Target, a NifU family protein from an Actinomycetes bacterium (possibly a single domain of it): MSEQATLIEGNLTDLSTALAADGYRLSVADVSAHGLRLDIEALSDACPDCLVPPPVMETIVRAAIPDADRFTTIDITYPEAATTHG

Starting binder, a 123-residue nanobody: QVQLQESGGGLVQAGGSLRLSCAASGQDTKQALMGWFRQAPGKEREFVALILIKDGFTYYADSVQGRFTISRDNAETTVYLQMNSLKPEDTAVYYCAASKSYTLFKKSKNTYWGQGTQVTVSS

This is the structural model for those sequences.
Amino acid sequence: MSEQATLIEGNLTDLSTALAADGYRLSVADVSAHGLRLDIEALSDACPDCLVPPPVMETIVRAAIPDADRFTTIDITYPEAATTHG
Amino acid sequence: QVQLQESGGGLVQAGGSLRLSCAASGQDTKQALMGWFRQAPGKEREFVALILIKDGFTYYADSVQGRFTISRDNAETTVYLQMNSLKPEDTAVYYCAASKSYTLFKKSKNTYWGQGTQVTVSS
């Protein structure tokens, strides 16, 4: 894991802890100069369609990372096609 | 333990406006996420809008985008839904929902629900 990925994981500790309490695992899949890829894995007790919509999750991630504006893209892979009931 | 109380529902003509309120009371009244769902007769409950309480980010269902606005008070324990340009299709019981988890917003153990308030839009 790169130093950048380790720093990003540190920034996301609170989010990772909140997701773990809800039955999900957050991991950093890739970090580049302007891109961030995250994976959210559903563990055995996770509600498959209970996550907030991806744009809401991206906002949460950007708020947790200092200098998040350097990432022109933040791609968050959900465990399934999670959608807000609407 | 949190209780949610909706208010502001009623009967209104198409094209009109209503403002719903949802106040959280009890212990630990601040929530991470609050919002609204609605349920029309014979239909499943559907998402309407949410707000992340701490930073104020809002997100809306496509069917209400541009017509409805969710907001919060300064104490961050009450949210509002301003409903403009109402249509008969907006007729439903509107439910306030709140979660202490900012990563979940659906029918789960971490979600609190109000009793609902009726909105009826006549043509």

The site on the target comprised a helical stretch (L15, A18, L19, A21, D22), strand residue Y24, a loop (C47, D49 through P53) and a second helical stretch (P55, V56, M57, T59, I60, A63). The nanobody's CDR2 began against the region from P53 to I60, while its CDR3 lay mainly between the first helix and the loop. Both chains are numbered sequentially, with no antibody numbering scheme. All structures and outcomes here are model predictions, plausible but never measured.

## Mutant 1: D55I

In the binder's CDR2, D55 only grazed target T59. The D55I mutant outperformed the starting design in silico and became the current lead. I55 packed against target T59 and A63, and binder L52 also reached T59. A branched hydrocarbon probably suited these methyl-bearing residues better than a carboxylate, which is costly to remove from water.

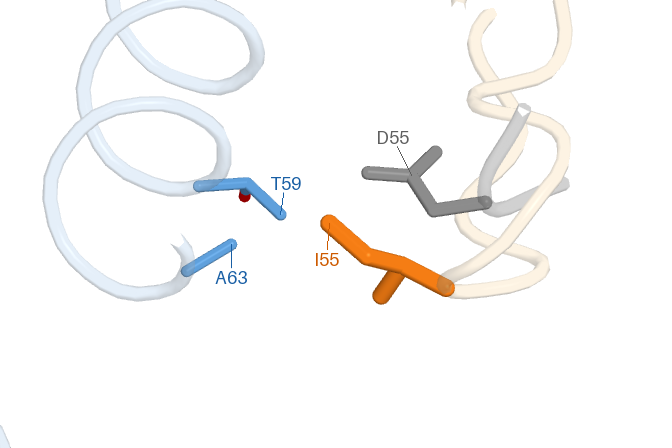
D55I beside target T59 and A63, with the old side chain gray, the new one orange and target residues blue. Only one of the repeated predictions is pictured each time, with dashes for its possible hydrogen bonds; a bond that most other predictions lack is treated as absent in the text.

## Mutant 2: T103W

T103W altered a CDR3 residue that, in the current lead, lightly touched target D22 and V52. It underperformed in silico and was dropped. The tryptophan contacted target A18, D22, C50 and L51, but its bulk may have been awkward between helix and loop.

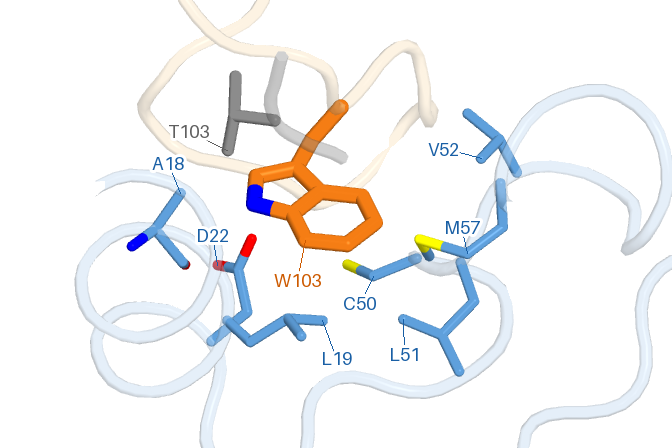
T103W with target A18, D22, C50, L51 and V52.

## Mutant 3: S101R

S101R lengthened a CDR3 side chain that just brushed target A18. In silico it roughly matched the current lead, which was kept. R101 packed on A18 but formed no steady salt bridge with nearby target D22, suggesting that the length was tolerated and the charge added little.

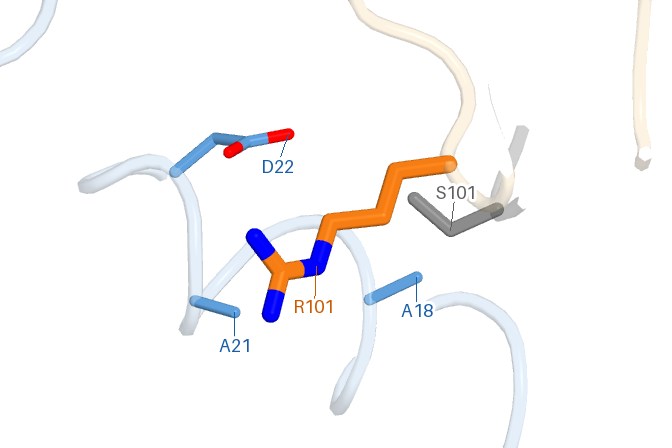
S101R near target A18, A21 and D22.

## Mutant 4: F57L, Y59I, L104V

Binder F57 had rested on target V56 and T59, Y59 on P53, P55 and V56, and L104 on C50 and L51. Together, F57L, Y59I and L104V underperformed the current lead by a wide margin in silico. The pose shifted: L57 lost target V56, I59 lost P53, and V104 lay against D22, Y24 and C50. CDR3 gained backbone hydrogen bonds to the target loop, but CDR2 shed further packing at L52 and I55, which may have mattered more.

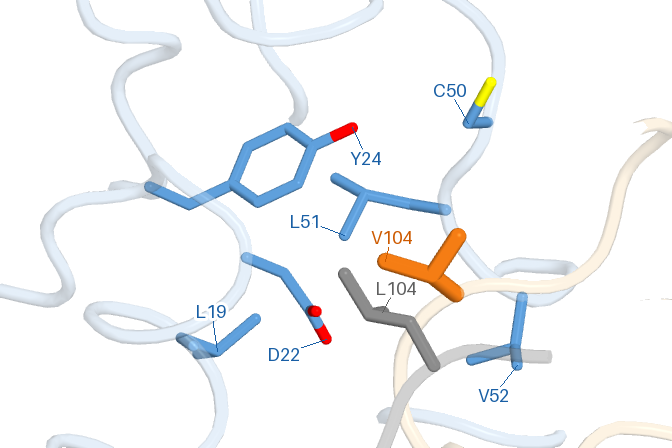
L104V with target D22, Y24, C50 and L51.

## Mutant 5: Y59L

Y59L removed the CDR2 ring that covered target P53, P55 and V56. In silico, the mutant underperformed the current lead. Leucine kept only V56. Aromatic faces stack well on proline rings, so losing both prolines was the likely cost.

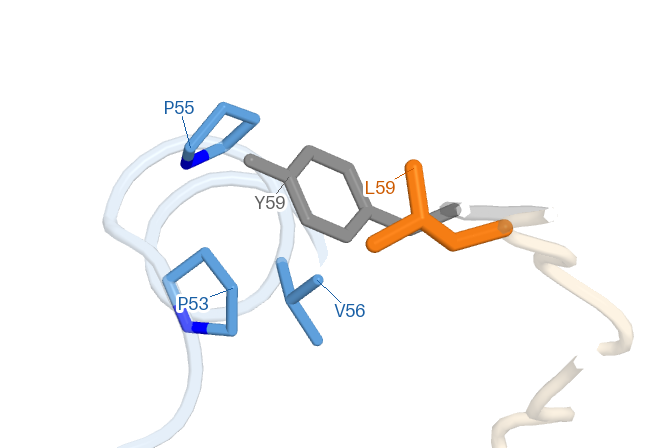
Y59L facing target P53, P55 and V56.

## Mutant 6: F57H

Binder F57, seated on target V56 and T59, was changed by F57H. This mutant underperformed in silico. H57 retained T59 but not V56, and binder L52 lost T59. The smaller, more polar ring was presumably a poorer partner for valine.

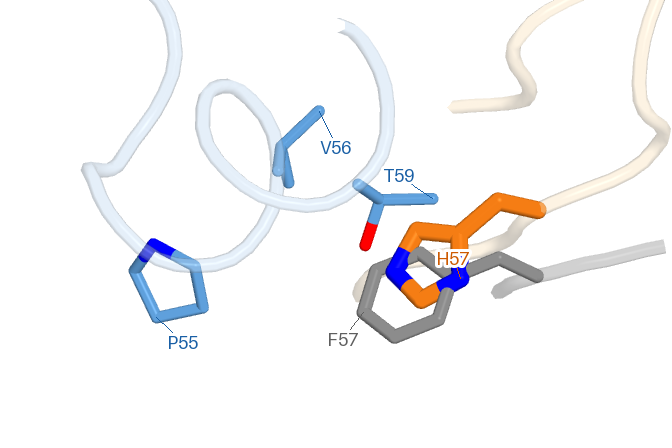
F57H with target P55, V56 and T59.

## Mutant 7: Y102W

Y102W enlarged the CDR3 ring resting on target I60. It underperformed the current lead in silico. W102 still reached only I60, while binder I55 lost target T59, so the added bulk may have disturbed CDR2 without gaining any packing.

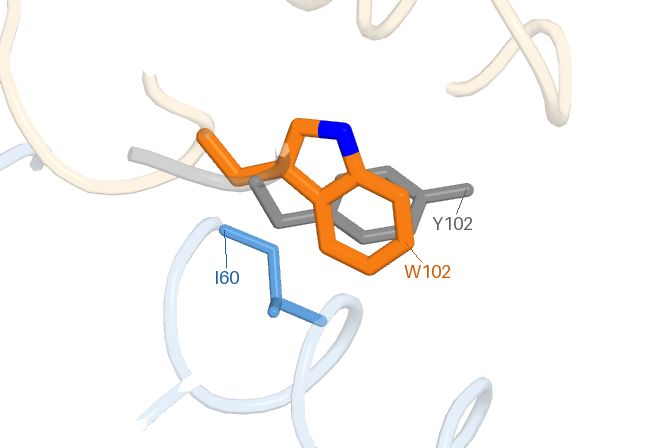
Y102W next to target I60.

## Mutant 8: L52F, Y102T, L104F

Binder L52 had packed on target V56, T59 and I60, Y102 on I60, and L104 on C50 and L51. The combination of L52F, Y102T and L104F underperformed severely in silico. No reliable pose emerged. Crowding by either phenylalanine or loss of the tyrosine ring could have been responsible.

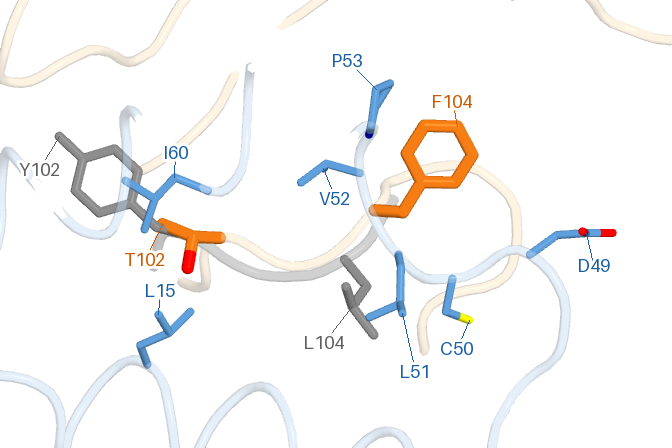
L104F and Y102T with target C50, L51, V52 and I60.

## Mutant 9: F57L

F57L, made alone, replaced the ring lying on target V56 and T59. In silico it greatly underperformed the current lead. L57 held only T59, and binder I55 came away from both T59 and A63. The phenyl ring thus seemed to support neighbouring contacts as well as its own, though the contacts did not fully explain why leucine cost more than histidine.

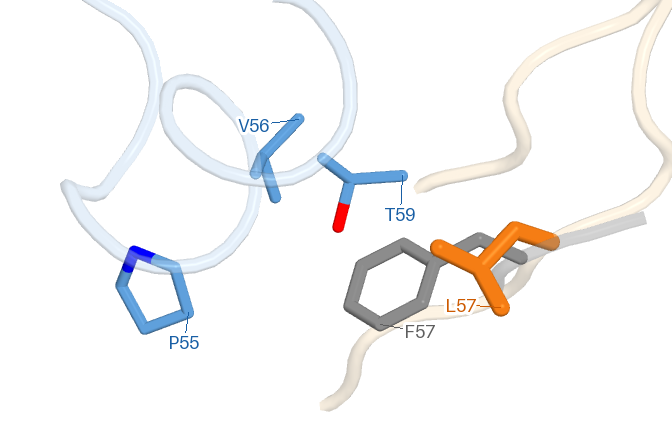
F57L alongside target P55, V56 and T59.

## Mutant 10: L52W

L52W changed the CDR2 leucine nestled against target V56, T59 and I60. The mutant underperformed heavily in silico. It could not be placed on the target with confidence. An indole was probably too large for this space, and similar crowding may have affected L52F in mutant 8.

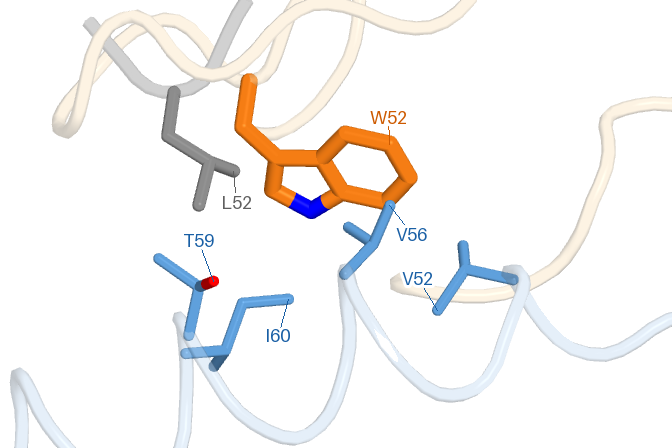
L52W with target V52, V56, T59 and I60.

## Mutant 11: I55R, Y102K, F105M

Binder I55 had packed on target T59 and A63, Y102 had rested on I60, and F105 had skimmed C50. With I55R, Y102K and F105M, the design underperformed in silico. R55 kept only A63, K102 stayed on I60, and binder L52 lost T59. M105 and T103 made backbone hydrogen bonds to target C50 and V52, respectively. Placing positive charges on a largely nonpolar surface may have outweighed those gains.

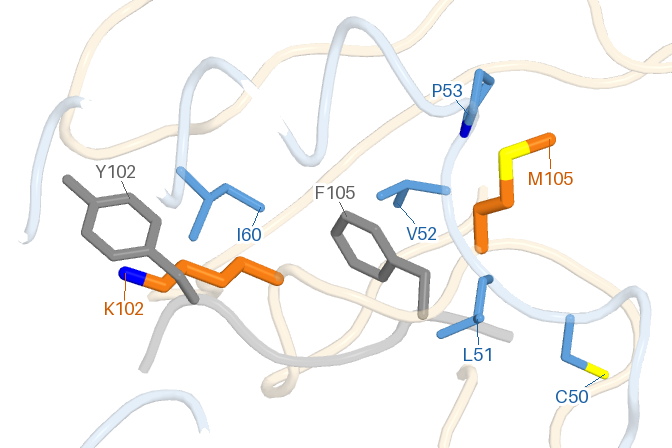
Y102K and F105M with target C50, L51, V52 and I60.

## Mutant 12: Y59T, S101D, K109R

This mutant combined Y59T, S101D and K109R. Binder Y59 had covered target P53, P55 and V56, while S101 and K109 had only grazed A18 and A21, respectively. It underperformed substantially in silico. The pose moved, binder T59 kept only target V56, and neither D101 nor R109 held a lasting contact. Uncovered prolines and an acid placed near target D22 were both plausible causes.

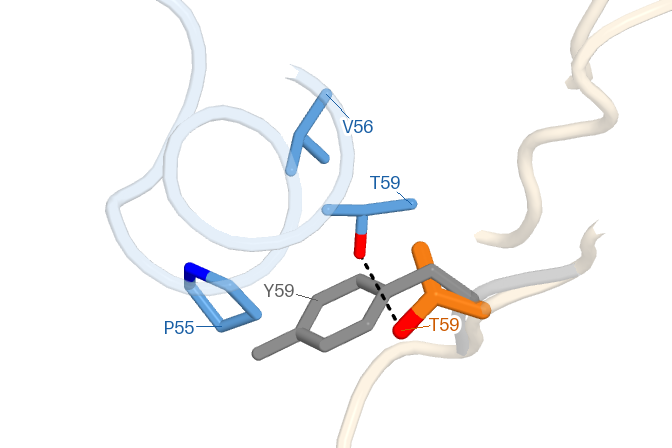
Y59T near target P55, V56 and T59.

## Mutant 13: Y59H, L104Q, F105S

Y59H, L104Q and F105S replaced the binder's ring on target P53, P55 and V56, its leucine on C50 and L51, and a phenylalanine that brushed C50. In silico, the set underperformed the current lead. H59 lost P55, Q104 traded its packing for a backbone hydrogen bond to C50, and S105 lay against C50. Reduced nonpolar coverage was a likely reason, though no single mutation could be blamed.

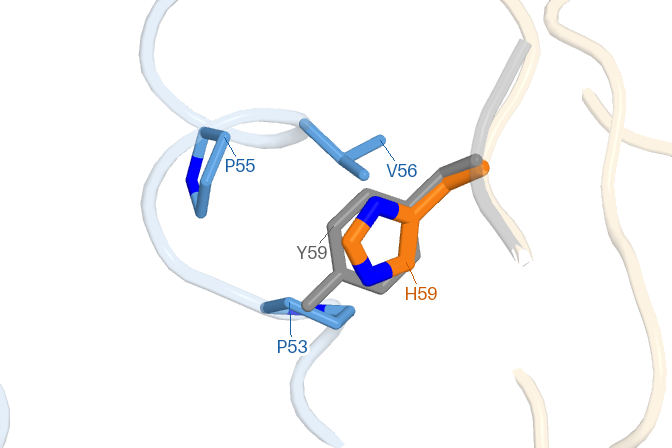
Y59H with target P53, P55 and V56.

## Mutant 14: F57S, Y59F, Y102W

Binder F57 had contacted target V56 and T59, Y59 had contacted P53, P55 and V56, and Y102 had met I60. The mutant carrying F57S, Y59F and Y102W underperformed in silico. S57 scarcely reached T59, F59 left the prolines to sit on V56 and T59, and W102 spread across L15, A18 and I60. F59 may have partly filled in for the missing F57 ring, which would explain a milder loss than with F57L.

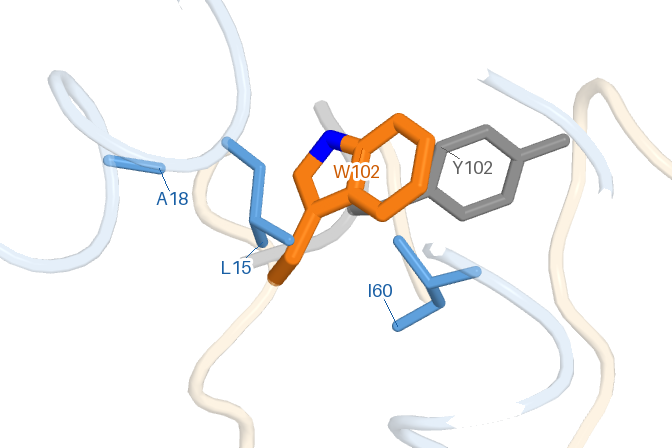
Y102W with target L15, A18 and I60.

## Mutant 15: L104I

L104I moved the branch point of the CDR3 side chain that packed on target C50 and L51. The mutant performed on a par with the current lead in silico and was not adopted. I104 only brushed C50 and V52, and binder I55 lost T59, but binder T103 and S108 closed on C50, perhaps compensating.

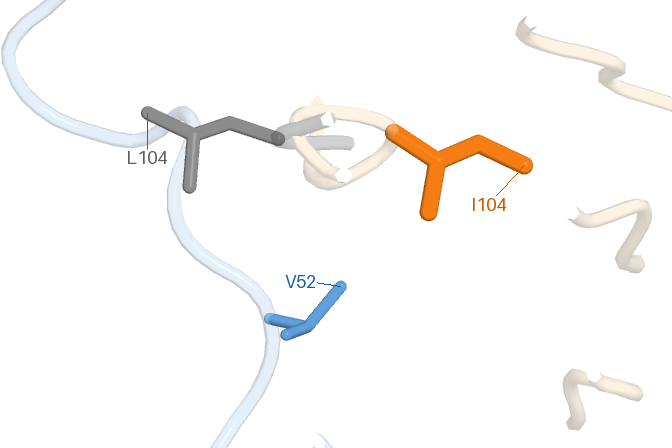
L104I near target V52.

## Mutant 16: S101H, T103G, K106S

In CDR3, S101 had grazed target A18, T103 had grazed D22 and V52, and K106 had no persistent partner. Made together, S101H, T103G and K106S outperformed the current lead in silico, and this mutant took its place. H101 packed on A18, and S106 lightly touched D49. G103 and F105 formed backbone hydrogen bonds to target V52 and C50, respectively, while binder S108 packed on C50. Glycine may have let the two backbones pair more comfortably, but threonine had allowed the same bonds in other designs, and none of these mutations was tested alone.

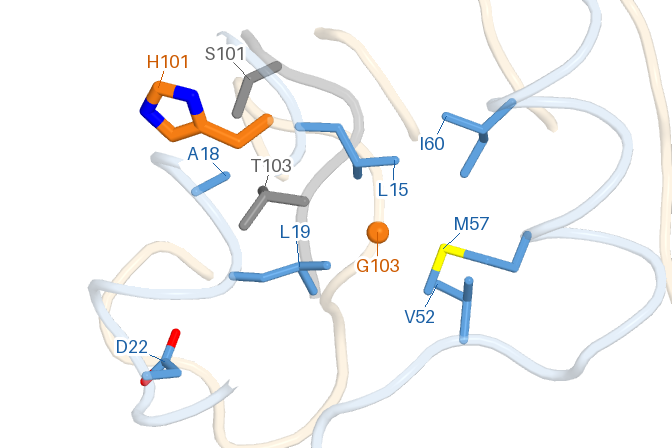
T103G and S101H with target A18, L19, D22 and V52.

## Mutant 17: L52N, F57R, S106Y

In the current lead, binder L52 packed on target V56, T59 and I60, F57 lay on P55, V56 and T59, and S106 brushed D49. L52N, F57R and S106Y together underperformed markedly in silico. The binder shifted, with N52 and R57 hydrogen bonding to the backbone of target A63 and P66, respectively. Y106 lay along C50 to P53, and framework residues F37 and F47 met target V56. Polar groups at 52 and 57 probably could not hold CDR2 on its nonpolar patch.

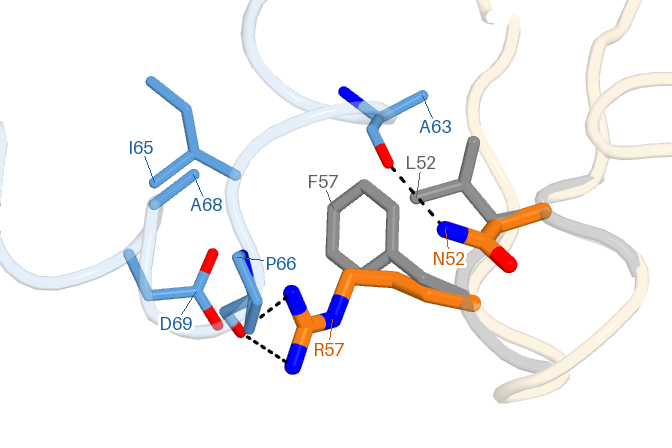
F57R and L52N with target A63, I65 and P66.

## Mutant 18: F57L

F57L was made in the current lead, where F57 spanned target P55, V56 and T59. In silico, the mutant underperformed by a large margin. It gave no dependable pose, suggesting that the remodelled CDR3 could not make up for the loss of this ring.

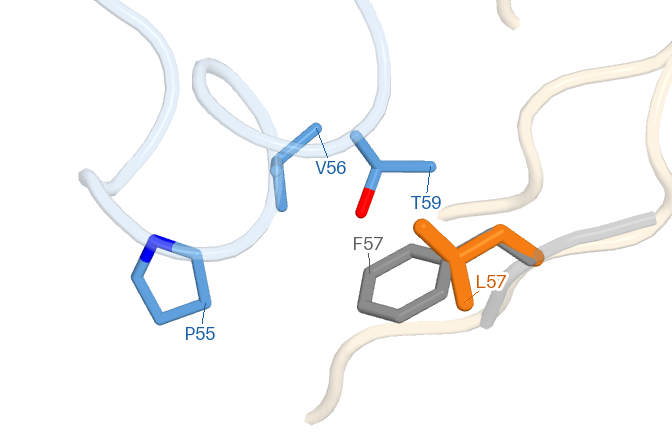
F57L set against target P55, V56 and T59.

## What the target wants

The best design was mutant 16, which carried D55I, S101H, T103G and K106S. It far outperformed the starting nanobody in silico, although its predicted interface was only moderately confident.

Final sequence: QVQLQESGGGLVQAGGSLRLSCAASGQDTKQALMGWFRQAPGKEREFVALILIKIGFTYYADSVQGRFTISRDNAETTVYLQMNSLKPEDTAVYYCAASKHYGLFSKSKNTYWGQGTQVTVSS

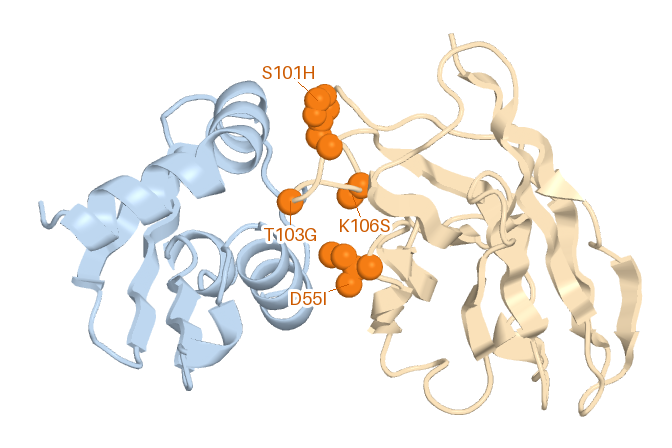
The final complex, with the target pale blue, the binder pale orange and side chains that differ from the start as orange spheres.

The predictions favored a closely fitted, nonpolar CDR2 over target P53 to A63. That meant leucines at binder positions 50 (never varied) and 52, isoleucine at 55 against T59 and A63, phenylalanine at 57 over V56, and tyrosine at 59 against the prolines.

In CDR3, they favored tyrosine at 102 on target I60 and an aliphatic residue at 104, where leucine finally lay among A18, L19, D22, Y24, C50 and L51. They also favored H101, G103 and S106 as a set. In that design, the backbone at 103 and 105 paired with target V52 and C50, while S108 and the K109 backbone hydrogen bonded to D22.

The predictions argued against tryptophan at 52, 102 or 103, and against giving up the aromatic residues at 57 and 59, even for leucine. Charged or polar groups on the nonpolar patch also looked unfavorable, though most of that evidence came from combined mutations.